Designing a nanobody against an antibiotic biosynthesis monooxygenase

The target is an antibiotic biosynthesis monooxygenase from the Bacteroidota/Chlorobiota group.

Target sequence: MGSPLVRIVRLTLRPDAVDAFREIFEKAAPVIRSSPGCISLELWADARFPNIVTTHSRWENAEALEHYRSSPFFRQTWARTKTLFAAPPFAASHVVAG

Starting nanobody, numbered sequentially like the target: EVQLQASGGGFVQPGGSLRLSCAASGATFSRSVMGWFRQAPGKEREFVSAIDGGEDGPHYYADSVKGRFTISRDNSKNTVYLQMNSLRAEDTATYYCAWNEDPQNFQNFEYWGQGTQVTVSS

Here is the predicted structure of the unmutated complex.
Amino acid sequence: MGSPLVRIVRLTLRPDAVDAFREIFEKAAPVIRSSPGCISLELWADARFPNIVTTHSRWENAEALEHYRSSPFFRQTWARTKTLFAAPPFAASHVVAG
Amino acid sequence: EVQLQASGGGFVQPGGSLRLSCAASGATFSRSVMGWFRQAPGKEREFVSAIDGGEDGPHYYADSVKGRFTISRDNSKNTVYLQMNSLRAEDTATYYCAWNEDPQNFQNFEYWGQGTQVTVSS
Repeated sequence: MGSPLVRIVRLTLRPDAVDAFREIFEKAAPVIRSSPGCISLELWADARFPNIVTTHSRWENAEALEHYRSSPFFRQTWARTKTLFAAPPFAASHVVAG
Repeated sequence: EVQLQASGGGFVQPGGSLRLSCAASGATFSRSVMGWFRQAPGKEREFVSAIDGGEDGPHYYADSVKGRFTISRDNSKNTVYLQMNSLRAEDTATYYCAWNEDPQNFQNFEYWGQGTQVTVSS
């Protein structure tokens, strides 16, 4: 039985790209939340720097996350999103250990 | 299983140029991030450059190499390149290519090549 995953993606946007990112996220979030096995999705903004954002999502298992990440929807959305970065993105997947 | 073969290192004088290549096998190349790291003796491995597999995906560089190094990739050959110009003594290191199937992660790479030595000395 697969363990739930917590997916963290941290993005450093160009300061002039924050509004463009918010538009992309607003349109994408309902689709992502509807993905099979997606439990939750939140967008976090750094408390001091609004161009540093984090998506926090929870998935029923690794297969659910990989299905989403392999989808044409993910590929199209990421292609648009990555044009907005000022620094390389970070991502990691976690299992709950405590 | 992904395997990475880095090549193109050598001895060069300051101000010279080298072009590194890293060929990958066993990978879905268009969804991958490929990068270059380097490690000088007695130092920690440091980031040099990275590129994702998208058609015109972004390129990233460490501040110490911006303007001198250019990363590129040829997806038809499953190969990433690092063009190194205006080389300096501090660029002396073993250069490693790295590969990651997660297109969102430019930091924690899953697979590493054996490395190729670059020595910049007069």

All structures and effects here come from comparing computed models, and none has been measured.

What is the predicted consequence of Asp52Ser/Asn105Gly/Phe106Leu for binding? Greatly reduced binding, so the starting design remains the current lead. In that design, Asp52 in CDR2 forms a salt bridge with target Lys82. In CDR3, Asn105 hydrogen-bonds to the backbone of target Ala91, and Phe106 rests on target Pro88 and Pro89. The variant cannot be placed reliably on the target, and no single mutation can be blamed.

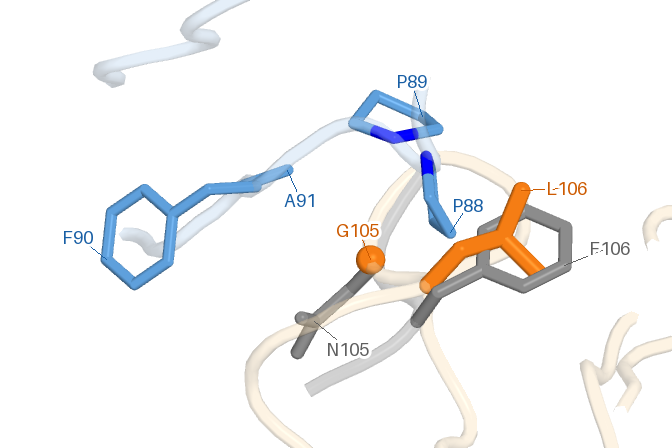
Asn105Gly and Phe106Leu near target Pro88 to Ala91, with old side chains gray, new ones orange and target residues blue. These views use one predicted model apiece and draw its polar contacts as dashes; the discussion ignores those that don't recur across predictions.

Does Arg31Lys/Gly54Phe/Asp102Pro leave predicted binding better or worse? Far worse, with no dependable bound structure. In the current lead, Arg31 in CDR1 pairs with target Glu66, Gly54 in CDR2 grazes target Lys82, and Asp102 in CDR3 forms salt bridges with target Arg7 and Arg69. Proline cannot pair with those arginines, a plausible cause, though the other mutations may contribute.

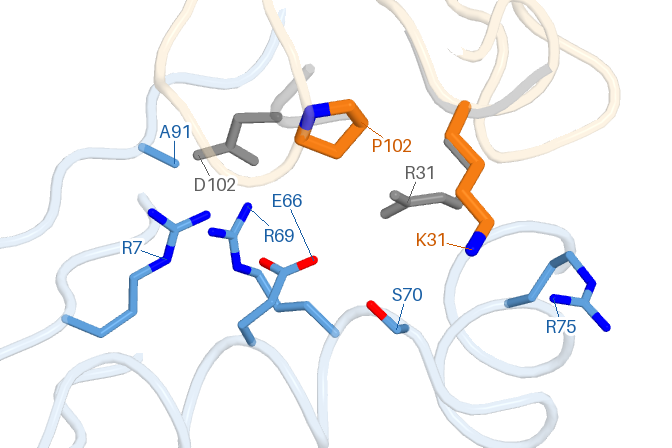
Arg31Lys and Asp102Pro, laid onto the earlier pose, near target Arg7, Glu66, Arg69 and Arg75.

Would Pro103Asp/Asn105Asp be a stronger or a weaker candidate? Much stronger, the model suggests, and it becomes the current lead. In CDR3, Pro103 lay against target Phe74, whereas Asp103 forms a salt bridge with target Arg69, which also gains a hydrogen bond from the binder's Gln104. Asp105 stays against target Ala91 but gives up the hydrogen bond to its backbone. Extra negative charge probably suits this arginine-rich surface, although the two mutations share the credit.

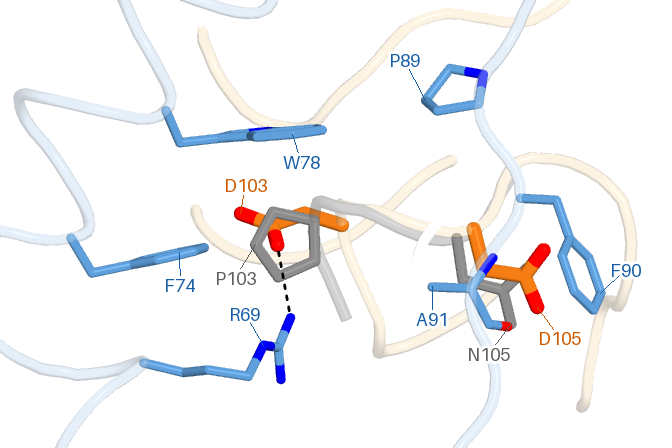
Pro103Asp and Asn105Asp near target Arg69, Phe74, Trp78 and Ala91.

Should we expect Asp105Glu to boost binding? No, expect a steep decline. Asp105 sits snugly against target Ala91, while glutamate only brushes it. The charge is unchanged, so the extra methylene group seems to spoil the fit.

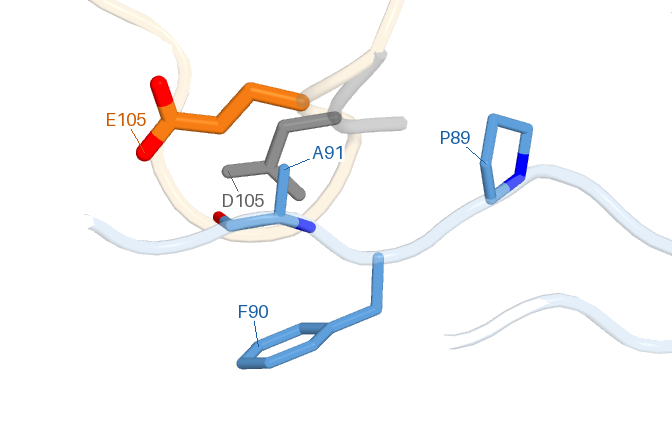
Asp105Glu beside target Pro89, Phe90 and Ala91.

What does Asp102Gly do to predicted binding? It reduces it sharply, and the model finds no convincing way to seat the binder. Glycine removes the carboxylate that bridged target Arg7 and Arg69, and it may also loosen the loop. Since this mutation acts alone, it marks Asp102 as a likely anchor.

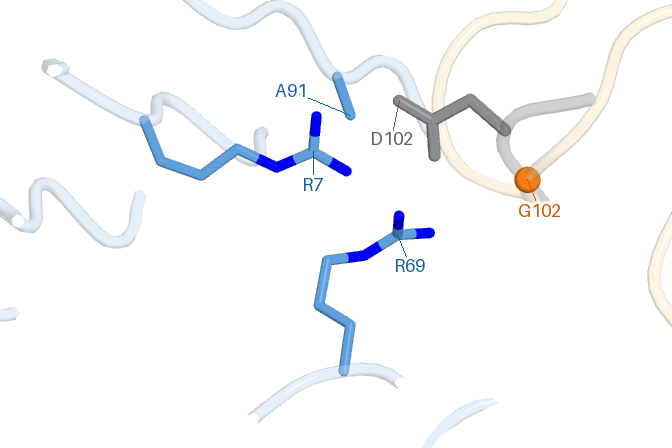
Asp102Gly, laid onto the earlier pose, near target Arg7 and Arg69.

Is modelled binding better or worse with Asp52Tyr? Better, and this variant becomes the current lead. The salt bridge to target Lys82 gives way to a tyrosine lying against that lysine, whose long hydrocarbon stem can suit an aromatic ring. Elsewhere in the binder, Glu55 gains a salt bridge with target Arg75, and Asp56 and Asp103 gain backbone hydrogen bonds with target Lys82 and Trp78, respectively. The benefit may come partly from this wider settling.

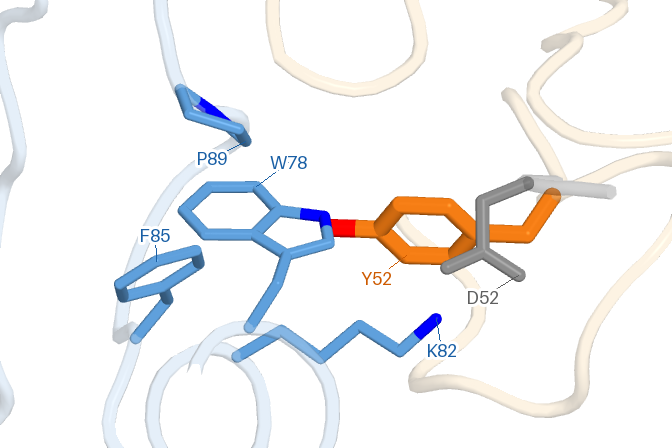
Asp52Tyr near target Trp78, Lys82, Phe85 and Pro89.

Does Asp56Asn make a stronger or a weaker candidate? Weaker, by prediction. This CDR2 residue loses its backbone hydrogen bond with target Lys82, leaving only a glancing contact, and neighbouring Glu55 loses its salt bridge with target Arg75. Asparagine is about the size of aspartate, so the charge may help hold the loop near these basic residues.

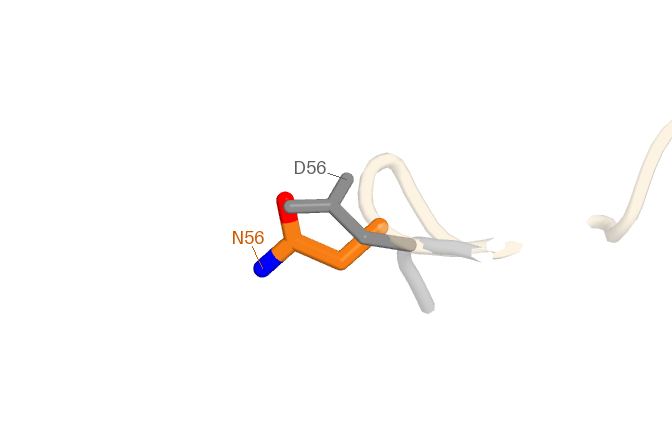
Asp56Asn, with no target residue close enough to be drawn.

Is Arg31Tyr/Gly53Leu/Phe106Leu likely to boost binding? Yes, a boost is predicted, and all three mutations join the current lead. Arg31 paired with target Glu66 and hydrogen-bonded to target Ser70, but it also brought positive charge close to target Arg69 and Arg75. Tyr31 simply rests against Arg75, which plausibly relieves repulsion. Position 53 in CDR2 makes no lasting contact before or after.

Leu106 keeps the phenylalanine's contacts with target Pro88 and Pro89, including a backbone hydrogen bond with the latter. Around it, the binder's Asp105 gains contact with target Phe90, and Gln107 with both prolines. Gln104 loses contact with target Val9 and its backbone pairing with target Phe90 and Ala91. This round cannot apportion the gain.

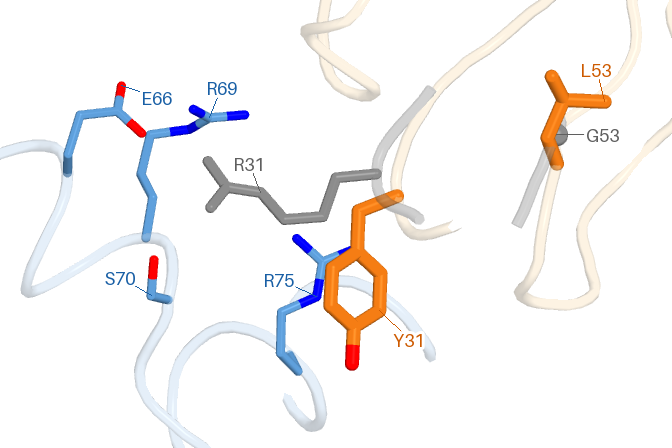
Arg31Tyr and Gly53Leu, shown with target Glu66, Arg69, Ser70 and Arg75.

How does Asp103Arg/Gln104Phe affect predicted binding? It greatly reduces it, leaving no trustworthy complex. Asp103 was paired with target Arg69 and Arg75, which would probably repel an arginine. Gln104 hydrogen-bonded to target Arg7 and Arg69 while nestling against target Phe74 and Trp78. Phenylalanine might suit those rings, but its side chain cannot supply the hydrogen bonds. Either mutation could be responsible.

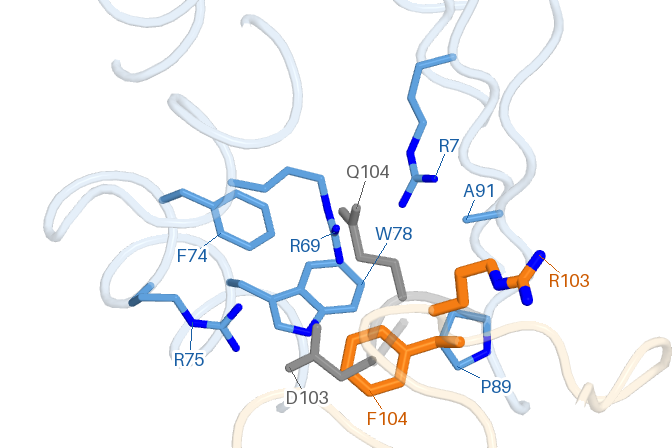
Asp103Arg and Gln104Phe, laid onto the earlier pose, near target Arg7, Arg69, Phe74, Arg75 and Trp78.

Does Tyr52Asn/Asp105Gln leave the binder better or worse off? Worse, according to the model. Asn52 hydrogen-bonds to target Lys82 in place of the ring's contact. Gln105 stays against target Phe90 and Ala91 and adds a hydrogen bond to the backbone of Ala91, while the binder's Asp103 loses its backbone hydrogen bond with target Trp78. The new bonds apparently do not repay the loss of the ring, the charge or both.

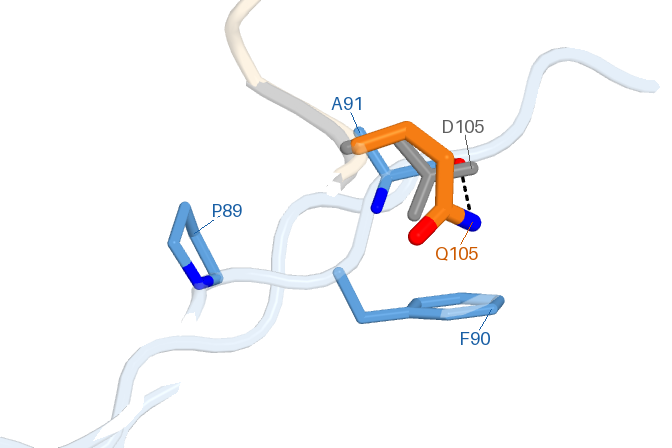
Asp105Gln beside target Pro89, Phe90 and Ala91.

Would Asp56Glu/Asp102Ser/Asp105Trp be a stronger or a weaker candidate? Far weaker, it seems, and its modelled position is too uncertain to show contacts. Losing the Asp102 charge between target Arg7 and Arg69 could be enough, given the glycine result. Tryptophan may also crowd target Phe90 and Ala91. The effect of lengthening residue 56, beside target Lys82, cannot be separated out.

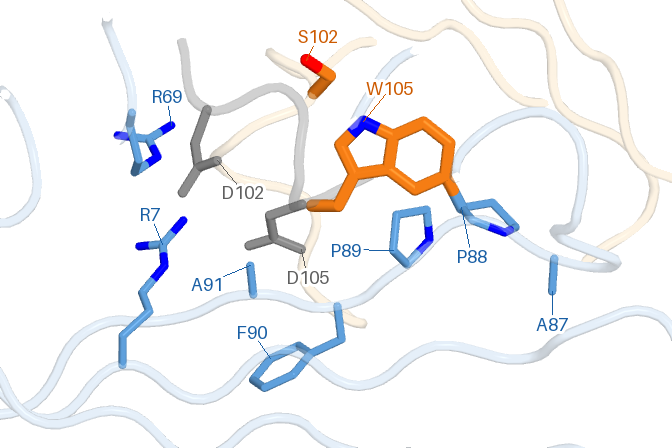
Asp102Ser and Asp105Trp near target Arg7, Arg69 and Ala87 to Ala91.

Should we expect Ser30Gly to boost binding? No, expect essentially no change, so the current lead keeps its serine. Neither residue at this CDR1 position stays in touch with the target, which probably explains the indifference.

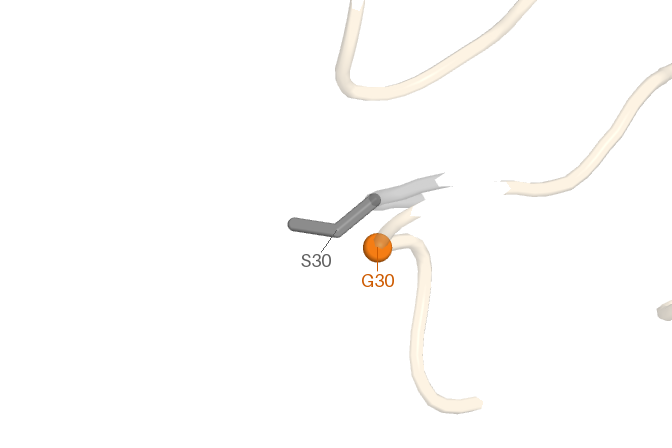
Ser30Gly, with no target residue close enough to be drawn.

What is the predicted consequence of Pro58Phe/Asp105Asn? Much reduced binding. In CDR2, Phe58 keeps the proline's contact with target Lys82 and also reaches target Thr83. The binder's Asp56 trades its backbone hydrogen bond with Lys82 for a salt bridge, but Glu55 loses its salt bridges with target Arg75 and Lys82. Asn105 regains the hydrogen bond to the backbone of target Ala91 and leaves target Phe90. A shifted CDR2, the lost charge at 105 or both may be the cause.

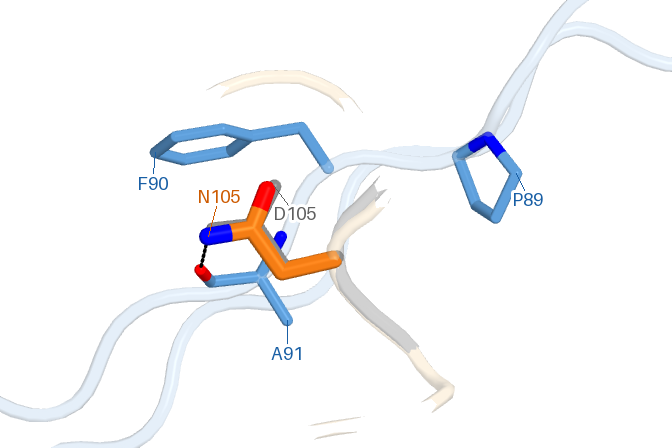
Asp105Asn beside target Pro89, Phe90 and Ala91.

Is predicted binding better or worse with Asp56Tyr/Gly57Asn? Far worse. Tyr56 keeps the backbone hydrogen bond with target Lys82 and adds contact with target Ala79, while Asn57 loses the glycine's faint touch on Lys82. The binder's Glu55 again lets go of target Arg75 and Lys82. As with Asp56Asn, removing this charge accompanies a disengaged Glu55, though replacing the flexible glycine may also strain the loop.

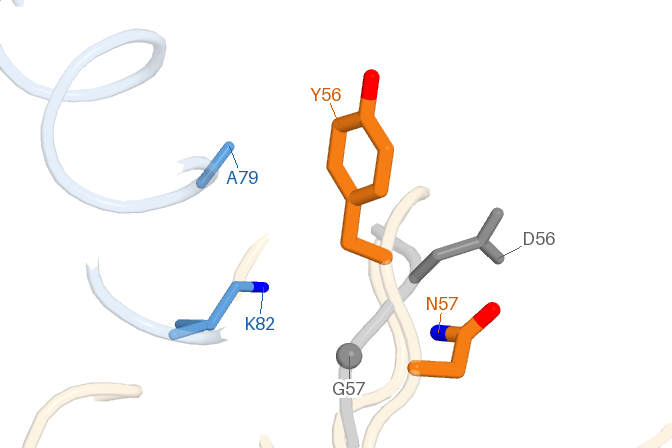
Asp56Tyr and Gly57Asn near target Ala79 and Lys82.

Would Leu106Phe/Asn108His be a stronger or a weaker candidate? Neither; it looks equivalent in the model, and the current lead stays. Phe106 holds target Pro88 and Pro89 as leucine did, and His108 in CDR3 loses a marginal contact with target Phe90. The binder's Gln104 recovers its contacts with target Val9, Phe90 and Ala91, while Asp105 and Gln107 give up their recent gains. The two loop arrangements seem about equally good, hinting that the earlier improvement owed more to position 31 or 53.

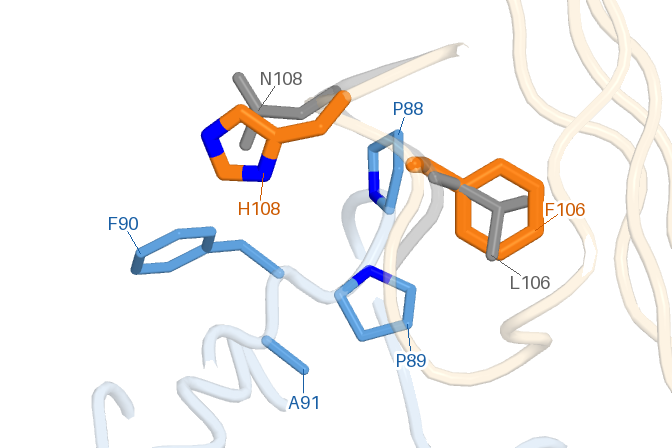
Leu106Phe and Asn108His, shown with target Pro88 to Ala91.

Is Tyr31Ser/Asp105Met/Leu106Pro likely to boost binding? No, a large decline is predicted, with no credible bound arrangement. Serine removes the ring that rested on target Arg75, and methionine puts a longer, neutral side chain where aspartate met target Phe90 and Ala91. Proline lacks an amide hydrogen and restricts the backbone, so it may break the pairing of residue 106 with target Pro89. Any of these could contribute.

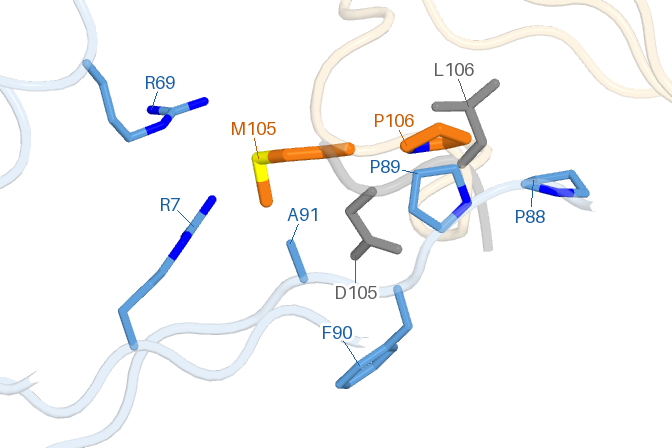
Asp105Met and Leu106Pro near target Arg7, Arg69 and Pro88 to Ala91.

The best design overall is therefore the current lead, Arg31Tyr/Asp52Tyr/Gly53Leu/Pro103Asp/Asn105Asp/Phe106Leu. It is predicted to bind far better than the start, and its interface is modelled with confidence.

Final sequence: EVQLQASGGGFVQPGGSLRLSCAASGATFSYSVMGWFRQAPGKEREFVSAIYLGEDGPHYYADSVKGRFTISRDNSKNTVYLQMNSLRAEDTATYYCAWNEDDQDLQNFEYWGQGTQVTVSS

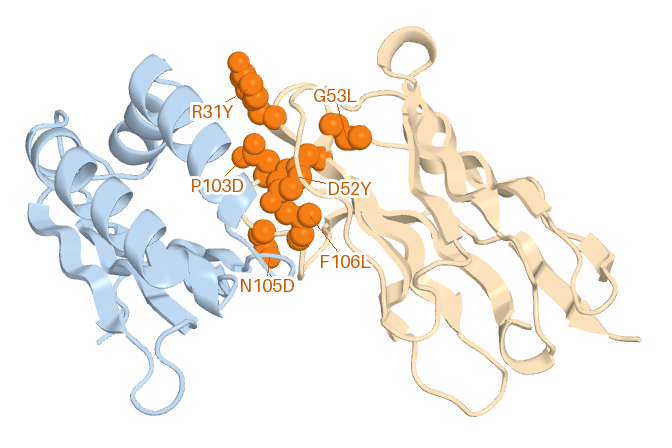
The final complex, with the target pale blue, the binder pale orange and the side chains that differ from the start as orange spheres.

The predictions favor a binder that meets target Arg7, Arg69 and Arg75 with acidic side chains, above all Asp102, supported by Asp103. Gln104 complements them, hydrogen-bonding to Arg7 and Arg69 while touching target Phe74 and Trp78. Around target Arg75 and Lys82, the models favor tyrosines at binder positions 31 and 52, with Glu55, Asp56, Gly57 and Pro58 left intact. Along target Ala87 to Ala91, they favor a short aspartate at 105 and either leucine or phenylalanine at 106, while Gln107 and framework Tyr60, neither of them varied, complete the contact.

The predictions argue against removing the charge at binder positions 102 or 56 and against lengthening residue 105. Less certainly, because those mutations came in groups, they disfavor positive charge near the target's arginines and proline at 106. A new contact is not enough by itself, since several variants gained one and still declined in predicted binding.